Side-chain substitutions in a minibinder against a PaaI family thioesterase

The target, a PaaI family thioesterase from Bacteroidota: MQWLDPVLVKATEGQLTFAYTIRPEMTNPIGTLHGGVTAAIIDDAIGATMFSLGEPHFYTTLNNVIDYFAPAWPGQEVLAITSLIKRGRQIVHAQCEIRERNENKLLARGISNLMRTDRKKEINT

The starting design, a 64-residue minibinder: MESAKEKFERIFNKYSSEQKEEIETIFKIQVKRYGDLSDEEKYELFLDIVNYFKLEPVDDEDLQ

The two are predicted to dock like this:
Amino acid sequence: MQWLDPVLVKATEGQLTFAYTIRPEMTNPIGTLHGGVTAAIIDDAIGATMFSLGEPHFYTTLNNVIDYFAPAWPGQEVLAITSLIKRGRQIVHAQCEIRERNENKLLARGISNLMRTDRKKEINT
Amino acid sequence: MESAKEKFERIFNKYSSEQKEEIETIFKIQVKRYGDLSDEEKYELFLDIVNYFKLEPVDDEDLQ
């Protein structure tokens, strides 16, 4: 999502790391990173991880369960670090951790299950 | 006339060293998945990667 302004900083098979700078417009009324923005970051990063694998089928999110451990503040830089926990025939179980970049403090973690659809990606020539 | 392979190499070389590493990593993963791709298909795959991740070359005159 362009509004999030993600910066890809590392890619390996099944794992991507994105950096984000927390902006004032990303905050809830108490001035910390909005939980909904955190959720959007997690969902977007997991989707990007599926894209990076070249999986021919599109996947649909069945759930996205997020635990919030600590606040984040405007001006902080955070990392979204994804991993594929299990890649089954129809269900992918994925994780994304949100960590503060300087101290590597765990701020939030999302666990998602995605279901393979019958729709496929096409490569154009 | 510039071949698809020549175009791919010319445009890829306009990206920064850090971007090239990320592009190569993802490209290799996807090529392994798709198998035998033509030079034209490889070029399209490269374009899909840089567009998806919003990667901009240091010289962006070739982005259209």

The site comprises strand residues of the target, including L8 to A11, L16 and F18, a helical stretch bearing A48 and F51 to L53, the following loop from G54 to P56, and the tail around I123. The binder meets it mainly through its second and third helices. All structures and outcomes here are computed, and no design has been made or measured. Each mutant is built on, and compared with, the best design so far, called the incumbent.

The first mutant, E22L with K32R, is predicted to boost binding greatly. On the binder's second helix, E22 touched the target's K10 and hydrogen-bonded to the A11 backbone, whereas leucine lies along the strand from L8 to A11. Binder K32 only grazed the target's E13, but arginine forms a salt bridge with it. Wider nonpolar contact and the new charge pair may both help, though their shares cannot be separated. This mutant becomes the incumbent.

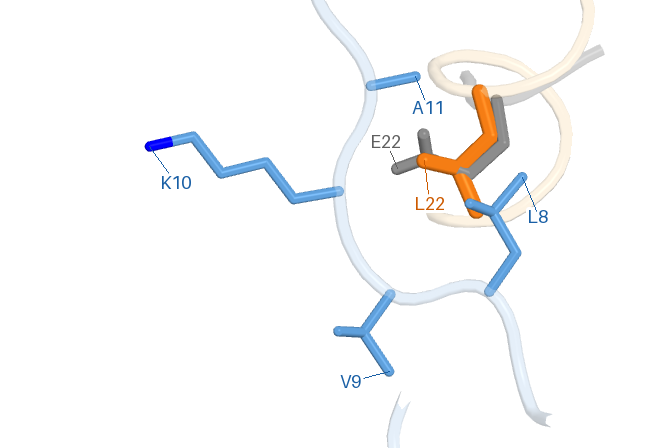
E22L beside target L8, V9, K10 and A11, with the old side chain gray, the new one orange and the target's residues blue. Only one of the repeated predictions is pictured each time, with dashes for its possible hydrogen bonds; the text counts only contacts that most of the models share.

F27H, on the same helix, is predicted to boost binding. Neither side chain keeps steady contact with the target. Elsewhere, binder E41 reaches the target's I123, while binder Y34 loses its hydrogen bond to the G54 backbone. These contacts do not explain the gain, but H27 is carried forward.

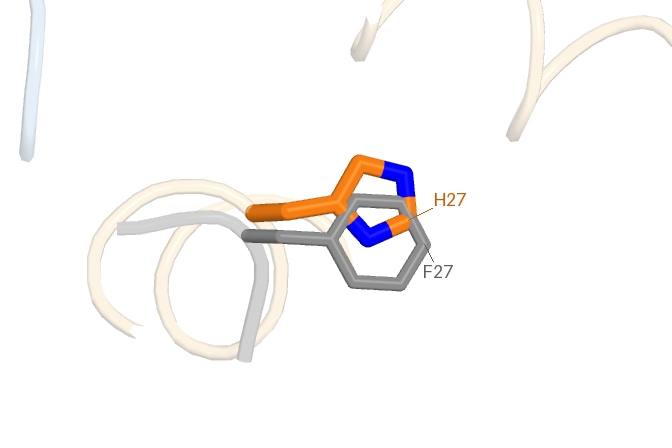
F27H, with no target residue close enough to be drawn.

R33N leaves predicted binding about the same. Binder R33 lies near the like charge of the target's R87; asparagine removes that pairing and hydrogen-bonds to the target's L53 backbone. Giving up the arginine's reach may offset these benefits, and the incumbent stands.

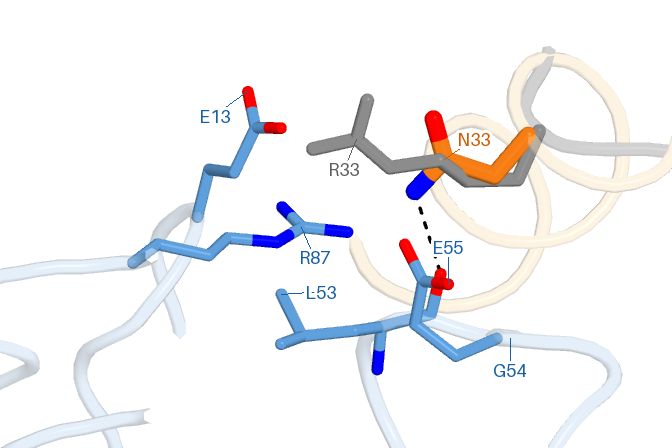
R33N with target E13, L53, G54, E55 and R87.

Combining D48N with E56K also makes little difference to predicted binding. On the binder's third helix, D48 hydrogen-bonded to the target's N124, while asparagine merely brushes F51. Binder position 56, in a loop, has no lasting target contact with either charge. The hydrogen bond appears dispensable, and neither substitution is kept.

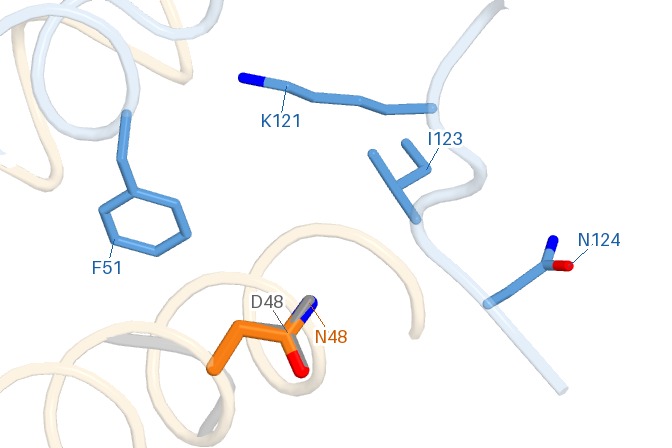
D48N with target F51, K121, I123 and N124.

L22R is predicted to diminish binding sharply. Arginine hydrogen-bonds to the backbone of the target's L8 and V9, but leucine's contact with K10 disappears, as does that of binder T25 with the target's A11. A long, positive side chain probably fits poorly beside the target's lysine, whatever hydrogen bonds it offers. L22 stays.

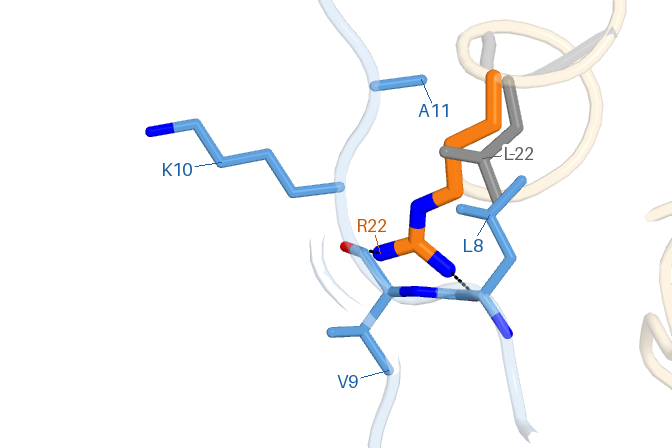
L22R with target L8, V9, K10 and A11.

With Y34R, on the second helix, the model predicts a boost in binding. Tyrosine rested against the target's G54 and I123. Arginine keeps I123, reaches P56 and hydrogen-bonds to the G54 backbone. Binder R33 also settles against the target's E55 and P56, and binder E40 meets T125. A flexible hydrogen-bond donor seems to seat this end of the helix more closely against the loop, and the mutant becomes the incumbent.

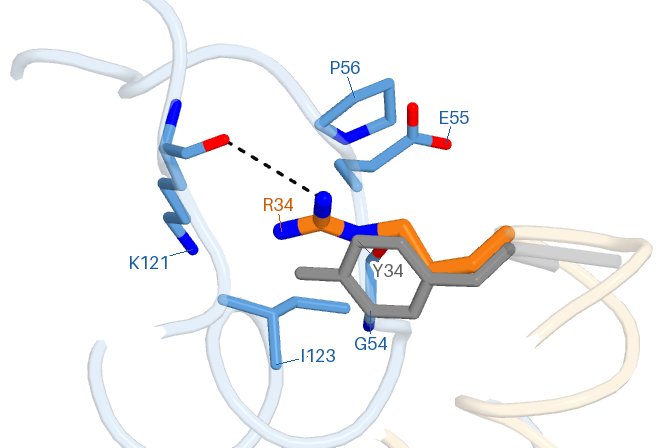
Y34R with target G54, E55, P56, K121 and I123.

Q30L together with R33L is predicted to diminish binding severely. Binder Q30 hydrogen-bonded to the target's F51 backbone, which a leucine side chain cannot do, and L30 only skims F51 to G54. L33 touches the target's L53 but gives up arginine's salt bridge with E55 and its contacts with G54 and P56. Binder R34, L37 and E40 lose contacts too. This region probably needs polar partners, although neither substitution can be blamed alone, and both are discarded.

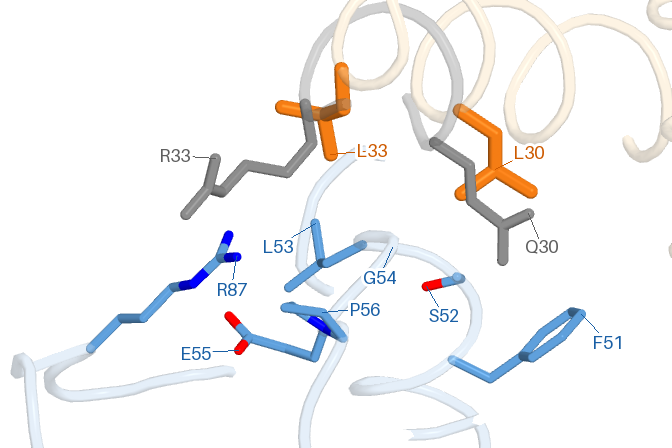
Q30L and R33L with target F51 to P56 and R87.

E44Q has no appreciable effect on predicted binding. On the third helix, glutamate lies against the target's N124 and T125, and glutamine shifts to I123 and N124. The negative charge seems unnecessary here, but removing it earns nothing, so E44 remains.

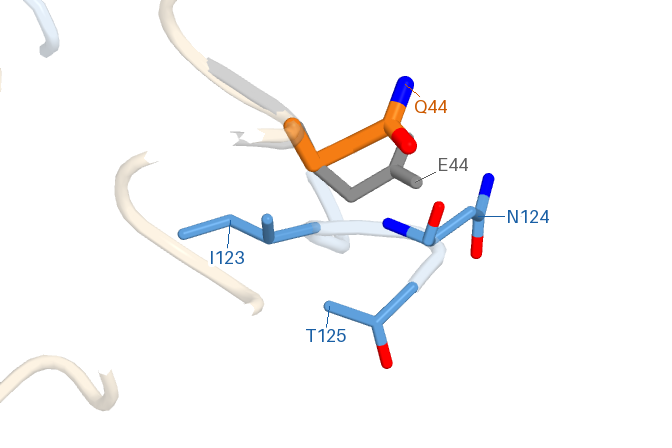
E44Q with target I123, N124 and T125.

Predicted binding likewise holds steady with F53M. Binder F53, on the third helix, occupies a hydrophobic patch formed by the target's L8, L16, F18, A48 and F51. Methionine keeps all but L16, while binder D48 gains contact with the target's F51 and binder Y52 hydrogen-bonds to the G47 backbone. A flexible nonpolar chain can apparently stand in for the ring, though the incumbent keeps F53.

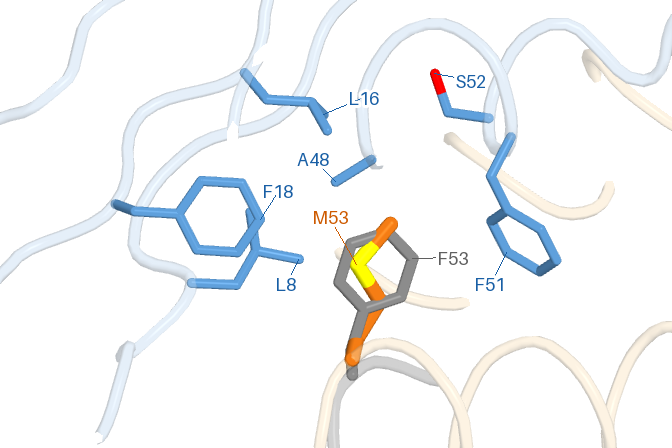
F53M with target L8, L16, F18, A48, F51 and S52.

The mutant pairing L22Q with E44Q is predicted to bind about as well as the incumbent. Binder Q22 gives up the target's K10 and A11, keeps L8 and hydrogen-bonds to the L8 and V9 backbone; Q44 shifts as before. Since E44Q alone was neutral, those hydrogen bonds plausibly replace leucine's lost contacts. Arginine made bonds to the same backbone, which points to its charge or length as the liability. The incumbent is retained.

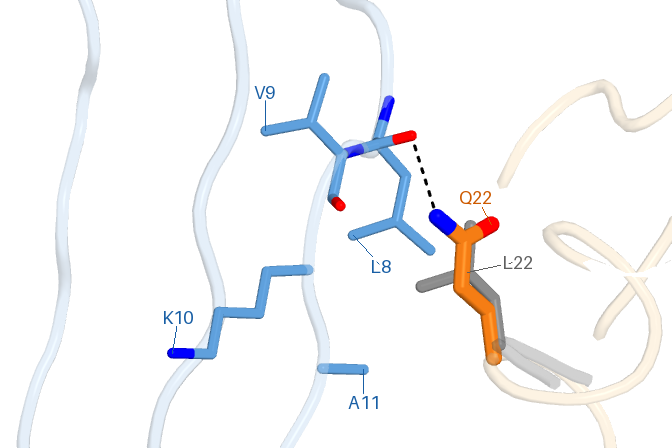
L22Q with target L8, V9, K10 and A11.

R33K with R34Y is predicted to diminish binding. Binder K33 loses the E55 salt bridge and the P56 contact, yet remains near the target's positive R87. Binder Y34 hydrogen-bonds to G54 but misses P56, and binder L37, E40 and E41 lose contacts with the target's tail. Undoing Y34R could account for the decline, so the cost of lysine is uncertain. Both arginines stay.

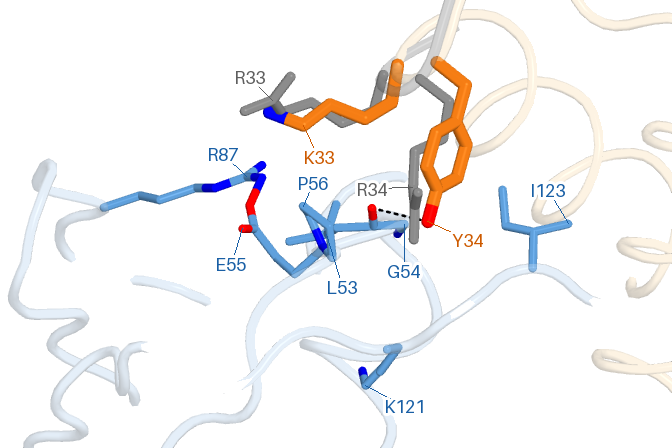
R33K and R34Y with target L53 to P56, R87, K121 and I123.

For F53D, too, the prediction is diminished binding. Aspartate abandons the hydrophobic patch and hydrogen-bonds to the backbone of the target's Q2. Small gains elsewhere, such as binder K54 touching the target's P6, do not compensate. As methionine was tolerated, the likely cause is the loss of nonpolar bulk over the patch. F53 is kept.

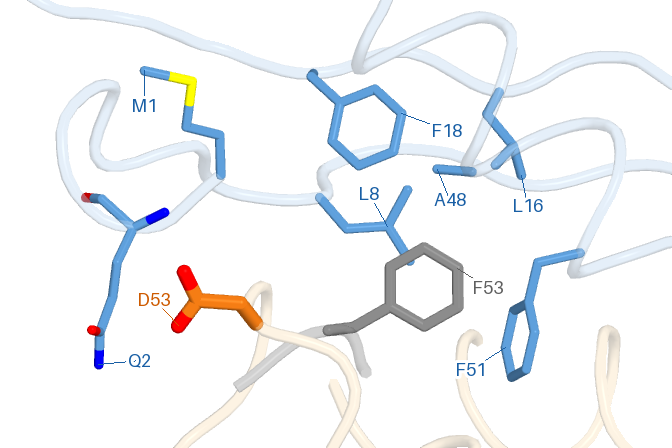
F53D with target M1, Q2, L8, L16, F18, A48 and F51.

Y52F leaves predicted binding essentially unchanged. Either ring on the binder's third helix rests against the target's A48 and F51, although binder E40 loses touch with T125. The hydroxyl appears to add little, and the incumbent stands.

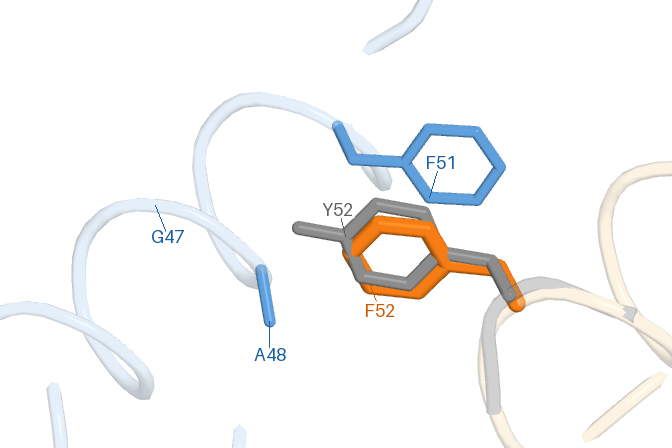
Y52F with target G47, A48 and F51.

I26D is predicted to diminish binding drastically. Binder I26, on the second helix, sits against the target's A11 and S52, whereas the mutant cannot be placed on the target with any confidence. Its contacts are therefore unknown, but burying a carboxylate in place of a branched hydrocarbon is probably too costly. I26 is retained.

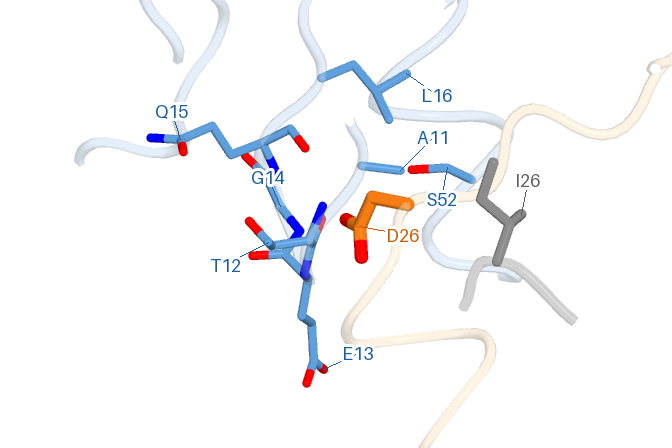
I26D, laid onto the earlier design's pose, with target A11 to L16 and S52.

Introducing Q30M alongside R34Y is predicted to diminish binding. Binder M30 touches the target's F51, S52 and G54 but lacks glutamine's backbone hydrogen bond. Y34 again bonds to G54 without reaching P56, and binder R33 and L37 lose contacts with the loop and tail. The return to tyrosine obscures methionine's own effect, and neither is adopted.

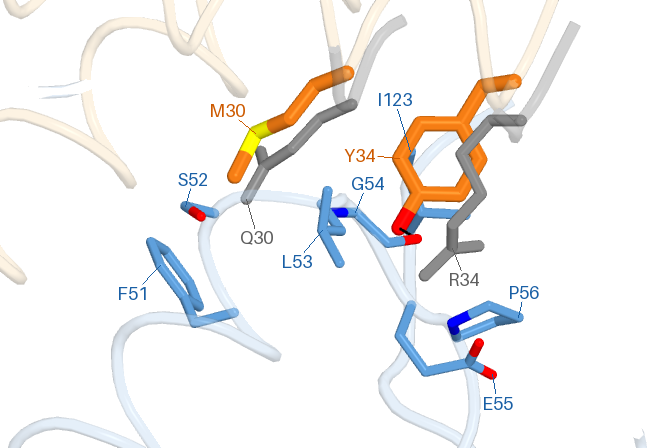
Q30M and R34Y with target F51 to P56 and I123.

Q30W on its own is predicted to diminish binding steeply. Tryptophan preserves the hydrogen bond to the target's F51 backbone and the contact with G54. However, binder R33 no longer lies against the target's E55 and P56, and binder L37 leaves I123. The bulky ring probably disturbs its neighbours' fit, so the hydrogen bond alone is not enough. Q30 stays.

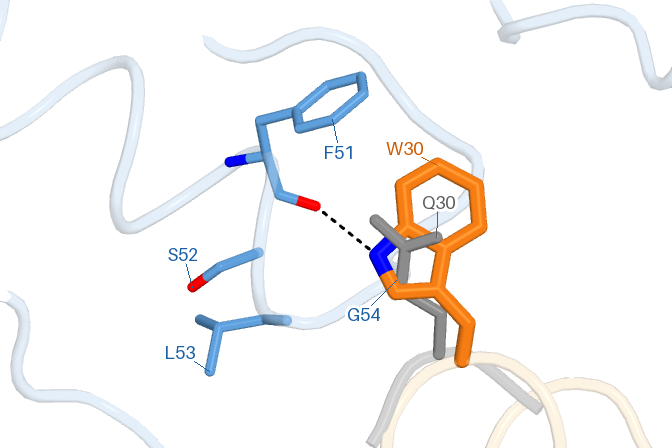
Q30W with target F51, S52, L53 and G54.

E44L produces no clear change in predicted binding. Leucine adds the target's I123 to the existing N124 and T125 contacts, while binder E40 and E41 let go of T125. Contacts along the tail seem merely to be redistributed, and the incumbent remains.

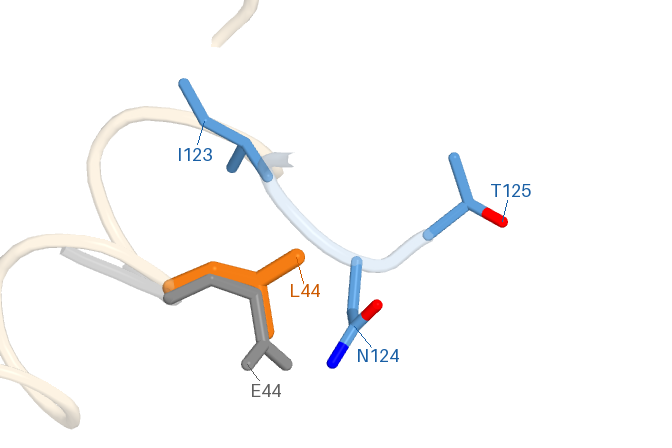
E44L with target I123, N124 and T125.

L37Y combined with I49M is predicted to diminish binding. Position 37, in a binder loop, still touches the target's I123, and position 49, on the third helix, still touches F51. Binder R34, however, loses its G54 hydrogen bond and its contacts with P56 and I123. The nearby tyrosine may crowd it out, but neither substitution is isolated, and both are dropped.

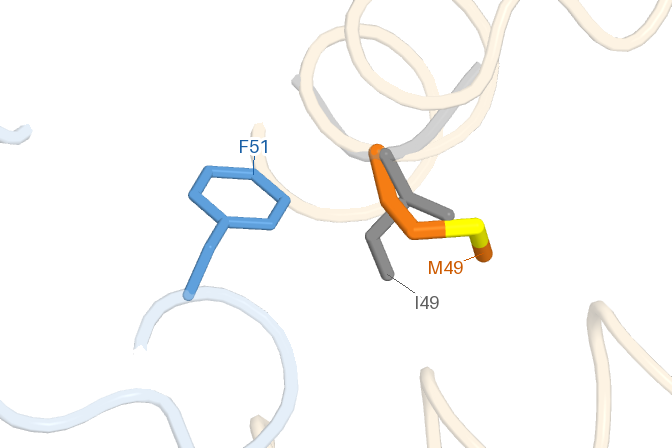
I49M beside target F51.

The best design overall carries E22L, F27H, K32R and Y34R. It has a confidently modelled interface and is predicted to bind far better than the starting design.

Its sequence: MESAKEKFERIFNKYSSEQKELIETIHKIQVRRRGDLSDEEKYELFLDIVNYFKLEPVDDEDLQ

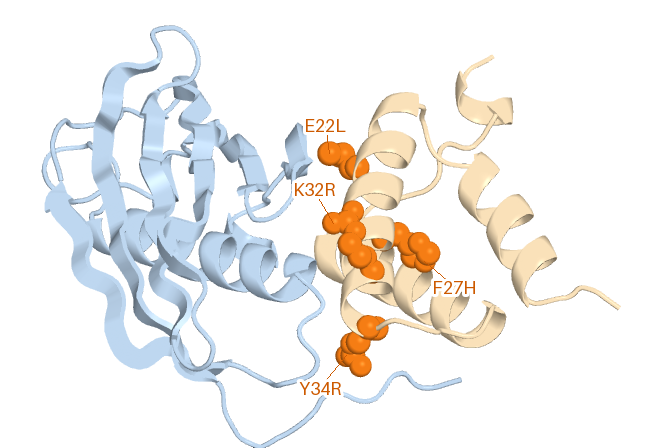
The whole final complex, with the target pale blue, the binder pale orange and side chains that differ from the start as orange spheres.

Against this target, the predictions favor a nonpolar centre with polar partners along the loop. Binder I26 covers the target's A11 and S52, phenylalanine or methionine at 53 covers the patch around L8, F18 and F51, and tyrosine or phenylalanine at 52 adjoins it. Position 22 suits an uncharged residue, leucine or apparently glutamine, against the strand. Glutamine is preferred at 30, bonding to the target's F51 backbone, and arginine at 34, spanning G54, P56 and I123. Binder R32 and R33 pair with the target's E13 and E55, though R32 was never assessed alone and asparagine matched R33 before Y34R was introduced. H27 is favored for unexplained reasons, while position 44 is permissive. The predictions argue against aspartate at 26 or 53, arginine at 22, tryptophan at 30, and combinations that draw R33 and R34 away from the target's loop.